Side-chain choices in a minibinder for a MafI family immunity protein

The target is a bacterial MafI family immunity protein: MTLATDIYAIISKIEKLHFEDPKVYDYWDDLAQVLSADEKATIQFLSRSEDKEIIDHICSVFDDVAYNLNSHEFILCIESLQTKFPDLLLAPMIEAAREAINLDEDES

The starting design is a 72-residue minibinder: SPEEEQQYRVFLLNIVRFLVQKMKKKGMTKEEAKEELKRLHKKYIGDGYYELLESALEFLDKLIEKVKKKEQ

Structure prediction before any mutation:
Amino acid sequence: MTLATDIYAIISKIEKLHFEDPKVYDYWDDLAQVLSADEKATIQFLSRSEDKEIIDHICSVFDDVAYNLNSHEFILCIESLQTKFPDLLLAPMIEAAREAINLDEDES
Amino acid sequence: SPEEEQQYRVFLLNIVRFLVQKMKKKGMTKEEAKEELKRLHKKYIGDGYYELLESALEFLDKLIEKVKKKEQ
Repeated sequence: MTLATDIYAIISKIEKLHFEDPKVYDYWDDLAQVLSADEKATIQFLSRSEDKEIIDHICSVFDDVAYNLNSHEFILCIESLQTKFPDLLLAPMIEAAREAINLDEDES
Repeated sequence: SPEEEQQYRVFLLNIVRFLVQKMKKKGMTKEEAKEELKRLHKKYIGDGYYELLESALEFLDKLIEKVKKKEQ
């Protein structure tokens, strides 16, 4: 089972909900989990994505994924997405992701 | 525009999730979360789309209740 398959399945469930349906929170947690399982796979998936709607769904969990991976490479990846998709509003989520990583202080 | 409205709707929904997490993890109060949502709406969307802001505020309340029930 591939990361991409899991991501698309979760996003499909989100798209069937009304934006105001609080069940979306459960699916965002699922999305954060699958994106946190394998740093390399996640970076590869995101960097290869050509679909800004997929990125727009994922960006809500950038901070959780950043916290879980605790990875500068992940931050560089999501920053590059803002350059690749300049019309998306990723800035607050990328900033939250930067604040979530703390390699030296959170390793305790 | 319809594309712009959809983009702002998704943005505010992402912010609501982010604020609920700050409430759970960093002790932000519901009042602080609502003020931050209003601040980010003004910063990134500006004047306008206040119906989206009001919907996002209502969704924040619903999501807080959902998260509390899930933790039980």

All structures and binding effects described here are computed, not measured.

Round 1 makes the mutation Q6I in the binder's first helix, and its predicted effect on binding is neutral against the parent, the best design so far. Binder Gln6 rests against target Phe19, whereas isoleucine finds no lasting partner. That contact appears to contribute little, and Gln6 stays.

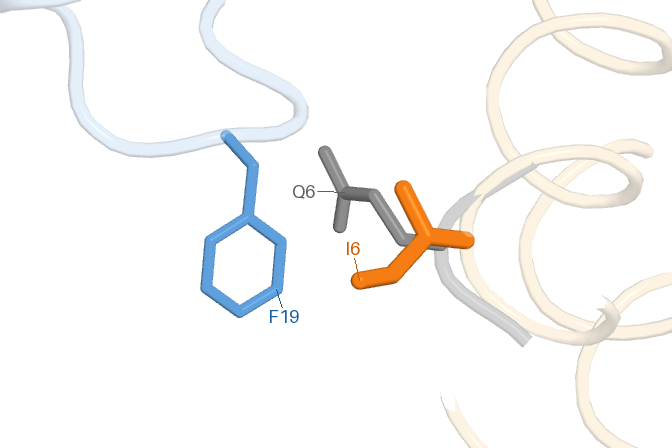
Q6I beside target Phe19, with the old side chain gray, the new one orange and the target residue blue. Each close-up shows one of several predicted models, with close polar atoms joined by dashes; the text goes by what most predictions agree on, which may be fewer bonds.

Round 2 combines N14H, V20E and K70M, and the modelled variant looks like a worse binder than the parent. In helix 1, binder Asn14 hydrogen-bonds to the backbone of target Asp56, and binder Val20 touches target Tyr25. In helix 3, binder Lys70 pairs with target Asp26. The variant cannot be placed reliably on the target, so no single mutation can be blamed, and all are dropped.

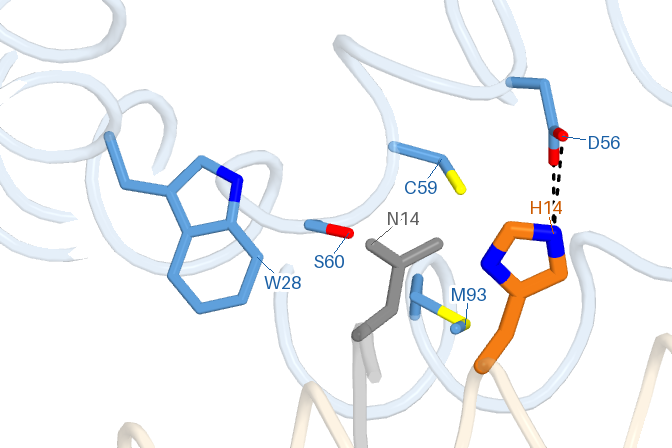
N14H near target Asp56, Ser60 and Met93.

Round 3 pairs V20R with Q21E, which is predicted to lower affinity sharply. Both original residues lie against target Tyr25, and binder Gln21 hydrogen-bonds to target Tyr25 and Asp64. Again no dependable complex emerges. Repulsion between the new glutamate and target Asp64 is plausible, but the arginine may also matter. The parent stands.

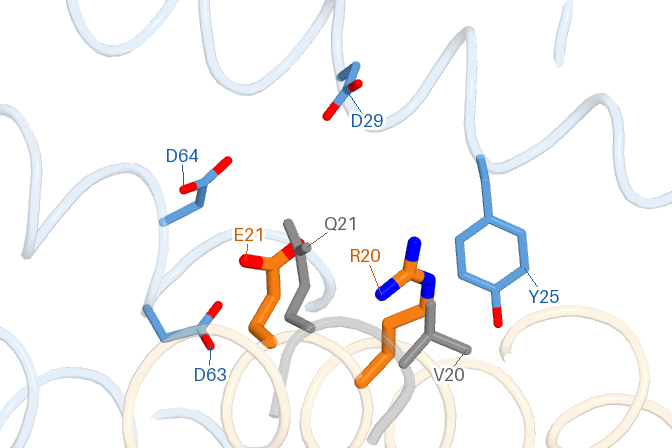
Q21E and V20R near target Tyr25, Asp29, Asp63 and Asp64.

Round 4 tests F18Q in helix 1, and the binder is expected to be tighter than the parent. Either side chain touches target Ala96, while binder Leu13 gains contact with target Glu20. These contacts hardly explain the gain, though the aromatic ring may be too bulky here. F18Q is carried forward.

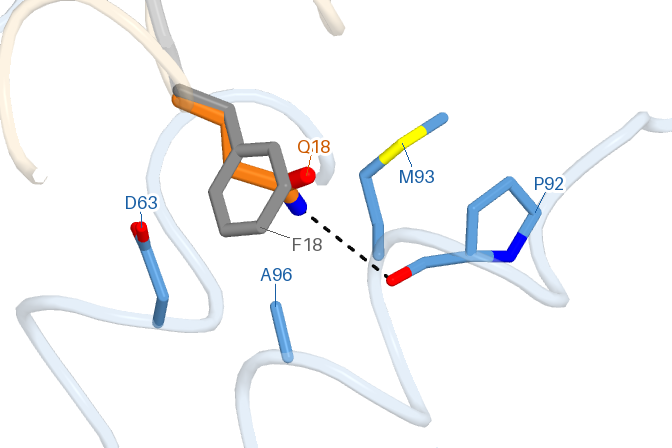
F18Q near target Asp63, Pro92, Met93 and Ala96.

Round 5 checks L13R in helix 1, and the prediction is an upgrade. Leucine touches target Glu20; arginine instead lies against target Phe19 and Trp28 and hydrogen-bonds to the backbone of that phenylalanine. Its long stem probably suits the aromatic rings while delivering a hydrogen-bond donor to the backbone. L13R joins the parent.

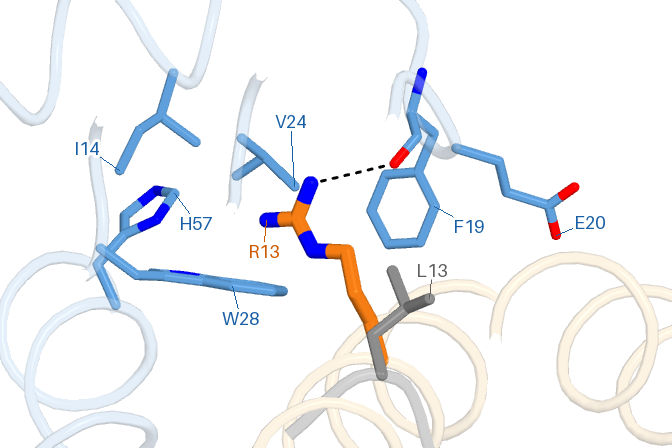
L13R near target Phe19, Glu20 and Trp28.

Round 6 tries R13H, and the predicted effect is a reduction in binding. Histidine still touches target Phe19 but loses the backbone hydrogen bond and the contact with target Trp28, presumably for lack of reach. A hydrogen bond gained between binder Ser55 and target Glu20 does not compensate, and binder Arg13 stays.

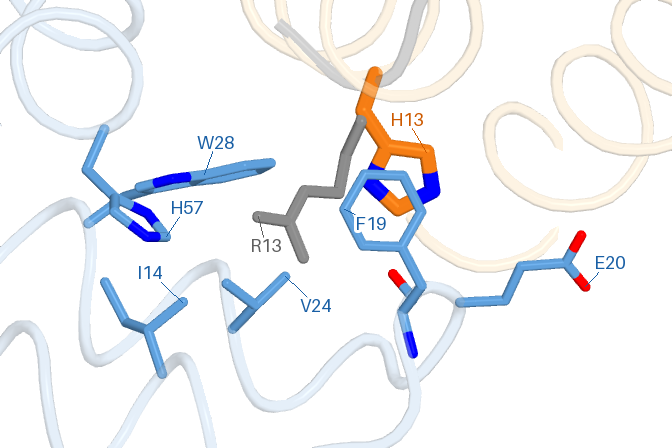
R13H near target Phe19, Glu20 and Trp28.

Round 7 introduces F11W in helix 1, and the modelled variant looks neither better nor worse than the parent. Both rings sit against target Leu89, Pro92 and Met93. Tryptophan adds a hydrogen bond to the backbone of target Leu89, but binder Gln7 and Val20 lose their packing against target Leu89 and Tyr25, respectively. The changes may cancel, and binder Phe11 remains.

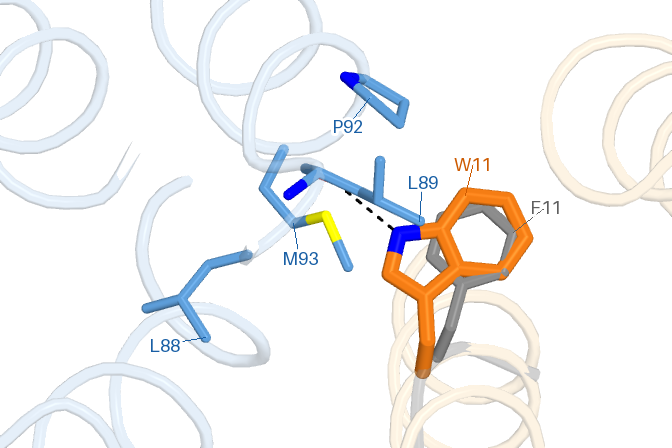
F11W near target Leu89, Pro92 and Met93.

Round 8 makes R17W in helix 1, which is predicted to lower affinity greatly. Arginine touches target Trp28 and Val61, hydrogen-bonds to the backbone of target Ser60 and forms salt bridges with target Asp63 and Asp64. Tryptophan packs broadly and hydrogen-bonds to target Asp64, but has no charge to offer this acidic patch, a likely reason for the drop. Binder Gln21 and Leu63 also lose hold of target Tyr25. The mutation is discarded.

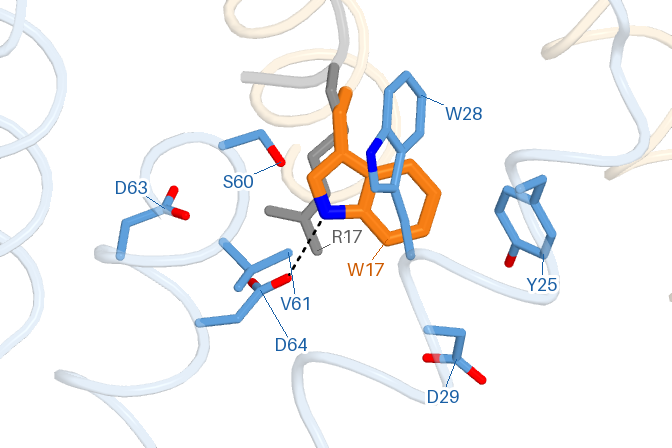
R17W near target Tyr25, Trp28, Ser60, Asp63 and Asp64.

Round 9 combines V10M and Q18L in helix 1, and the binder is expected to be tighter than the parent. Valine touches only target Phe19, while methionine also reaches target Asp56 and His57. Leucine settles against target Pro92 and Ala96, which glutamine only grazes. Among other shifts, binder Lys26 gains a salt bridge to target Glu99. Fuller nonpolar packing may explain the result, though neither mutation can be credited alone. Both are kept.

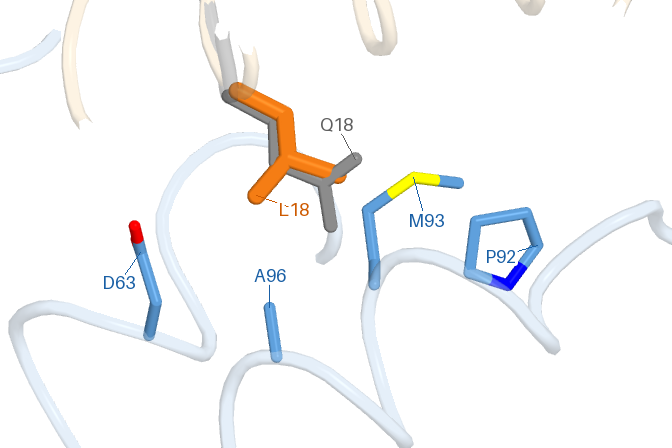
Q18L near target Pro92, Met93 and Ala96.

Round 10 checks L63R in helix 3, and the prediction is a downgrade. Leucine lies against target Pro22 and Tyr25, while arginine keeps only the tyrosine. Binder Gln21 and Lys24 lose hydrogen bonds to that tyrosine, and binder Lys25 loses its salt bridge to target Asp64. A charged group seems to unsettle the packing around these rings, and leucine stays.

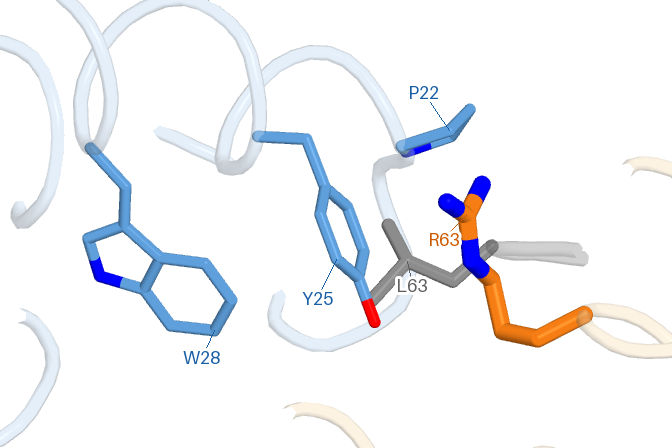
L63R near target Pro22, Tyr25 and Trp28.

Round 11 tries M10L, with a neutral predicted effect on binding. Leucine keeps contact with target Asp56 but not target Phe19 or His57, so methionine's extra reach appears dispensable. The parent is unchanged.

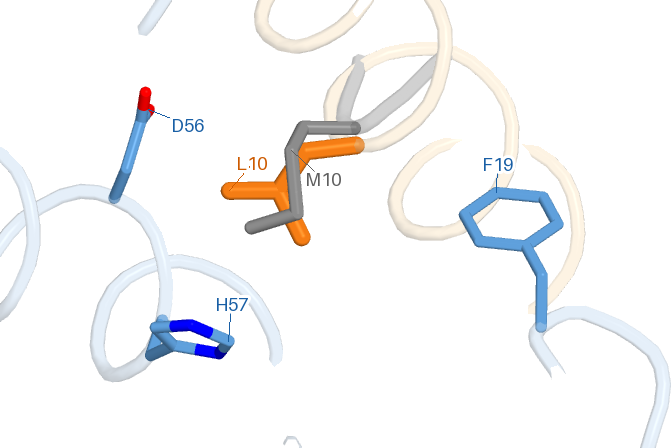
M10L near target Phe19, Asp56 and His57.

Round 12 introduces K62T in helix 3, and the modelled variant looks about as good as the parent. Both residues touch target Pro22, a contact that apparently needs neither length nor charge. Binder Lys62 remains.

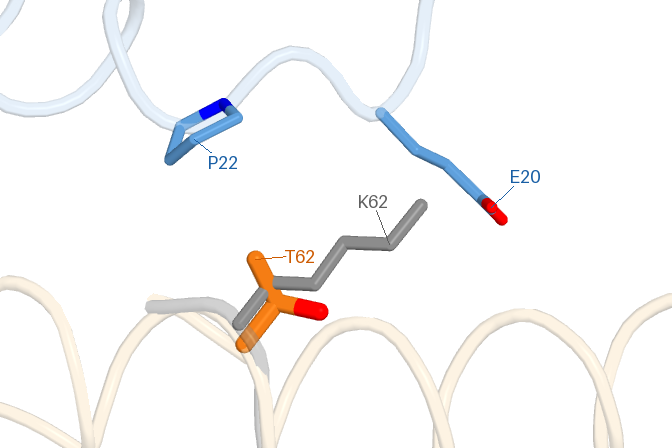
K62T near target Glu20 and Pro22.

Round 13 makes Y44W in helix 2, which leaves predicted affinity about the same. Tyrosine touches target Pro92, and the larger ring extends to target Leu89 and Ala91. The added contact brings no evident benefit and is not kept.

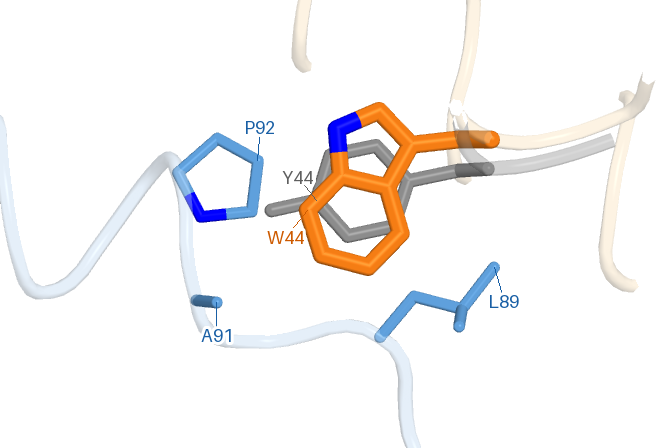
Y44W near target Leu89, Ala91 and Pro92.

Round 14 combines R13F, F59H and K66W, and the binder is expected to be looser than the parent. Binder Phe13 adds packing against target Ile14 and Val24 but cannot hydrogen-bond to the backbone of target Phe19. In helix 3, binder His59 keeps target Glu20 but loses target Val24 and Trp28, and binder Trp66 trades a salt bridge with target Asp26 for wider packing. The lost hydrogen bond fits the earlier results at position 13, but the mutations are not separated. None is kept.

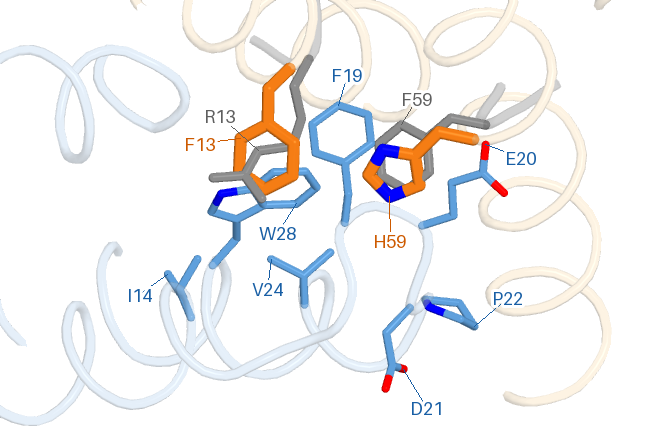
R13F and F59H near target Phe19, Glu20, Val24 and Trp28.

Round 15 checks Y44I with L63Y, and the prediction is a wash. Isoleucine gives up target Pro92 and only brushes target Leu89. Binder Tyr63 keeps target Tyr25 and exchanges target Pro22 for Trp28. Binder Arg13 and Gln21 lose their hydrogen bonds to the target, so the contacts do not readily explain the even result. The parent stands.

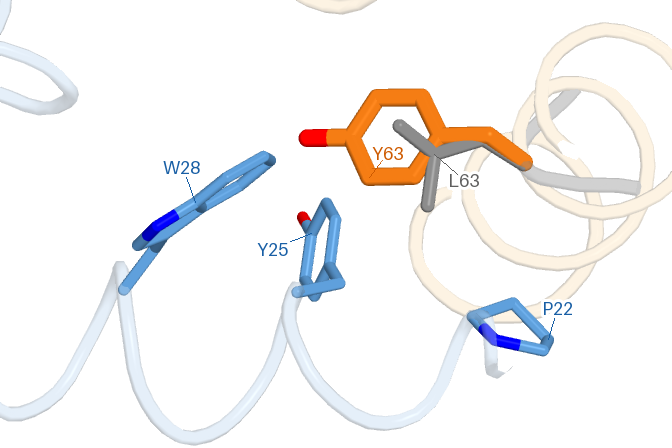
L63Y near target Pro22, Tyr25 and Trp28.

Round 16 tries K26I in helix 1, and the predicted effect is neutral. The salt bridge to target Glu99 disappears with nothing stable in its place. Ion pairs exposed to water often contribute little, which may apply here. Binder Lys26 stays.

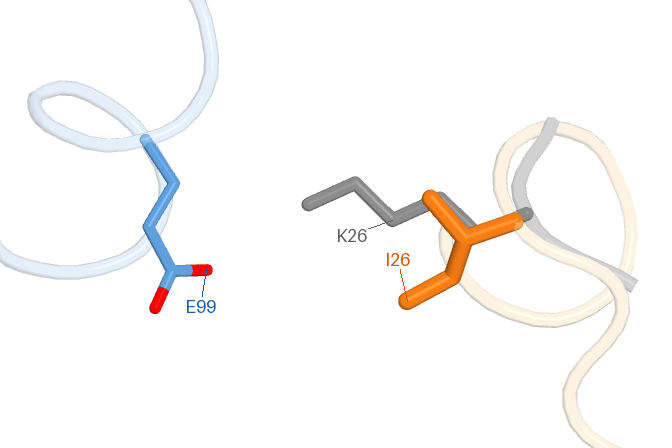
K26I near target Glu99.

Round 17 pairs M10I with R13L, and the modelled variant looks like a worse binder than the parent. Isoleucine keeps only target Asp56 and leucine only target Trp28, so both positions release target Phe19 and the backbone hydrogen bond goes. Round 5 suggests that losing arginine accounts for at least part of the decline. Both mutations are dropped.

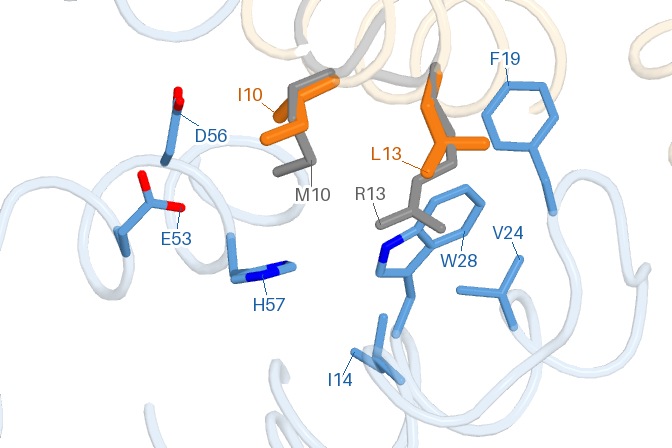
R13L and M10I near target Phe19, Trp28, Asp56 and His57.

Round 18 combines I15V, L18I and K66F, which together raise predicted affinity. In helix 1, the smaller valine withdraws from target Pro92, which binder Leu40 now touches. Binder Ile18 also leaves that proline and lies against target Asp63, Met93 and Ala96. Binder Phe66 gives up the salt bridge to target Asp26 and spreads across target Pro22, Lys23, Tyr25 and Asp26, while binder Lys22 pairs with target Glu99. A closer overall fit may be responsible, though individual contributions are unknown. All are kept.

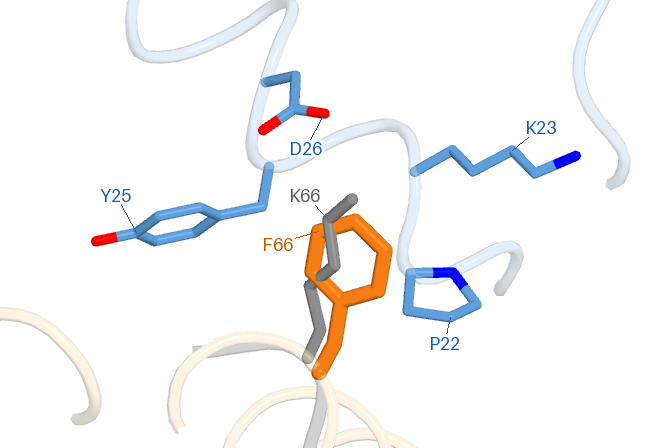
K66F near target Pro22, Lys23, Tyr25 and Asp26.

The best design carries V10M, L13R, I15V, F18I and K66F, and is predicted to bind far better than the start: SPEEEQQYRMFLRNVVRILVQKMKKKGMTKEEAKEELKRLHKKYIGDGYYELLESALEFLDKLIEFVKKKEQ

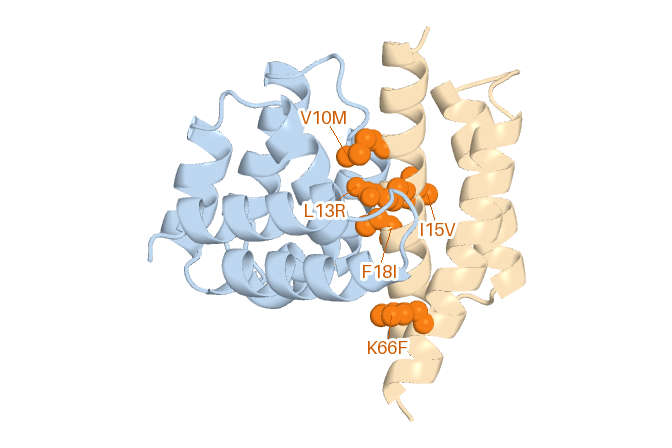
The final complex, with the target pale blue, the binder pale orange and the side chains that differ from the start as orange spheres.

The predictions favor an interface carried by binder helix 1, with arginine at positions 13 and 17. Binder Arg13 combines aromatic contacts with a hydrogen bond to the backbone of target Phe19, and binder Arg17 answers the charge of target Asp63 and Asp64. Binder Asn14 and Gln21 add hydrogen bonds that seem worth keeping, although they are changed only in combinations. Methionine or leucine suits position 10, an aromatic ring position 11, and a medium-sized aliphatic residue position 18.

On helix 3, the predictions favor uncharged side chains that pack along the target from Pro22 to Trp28: leucine or possibly tyrosine at 63 and, on the evidence of combined mutations, phenylalanine at 59 and 66. Binder positions 6, 26, 44 and 62 tolerate the changes tried. The choices to avoid are replacing either key arginine, phenylalanine at 18, arginine at 63, and charged residues at 20 and 21 together.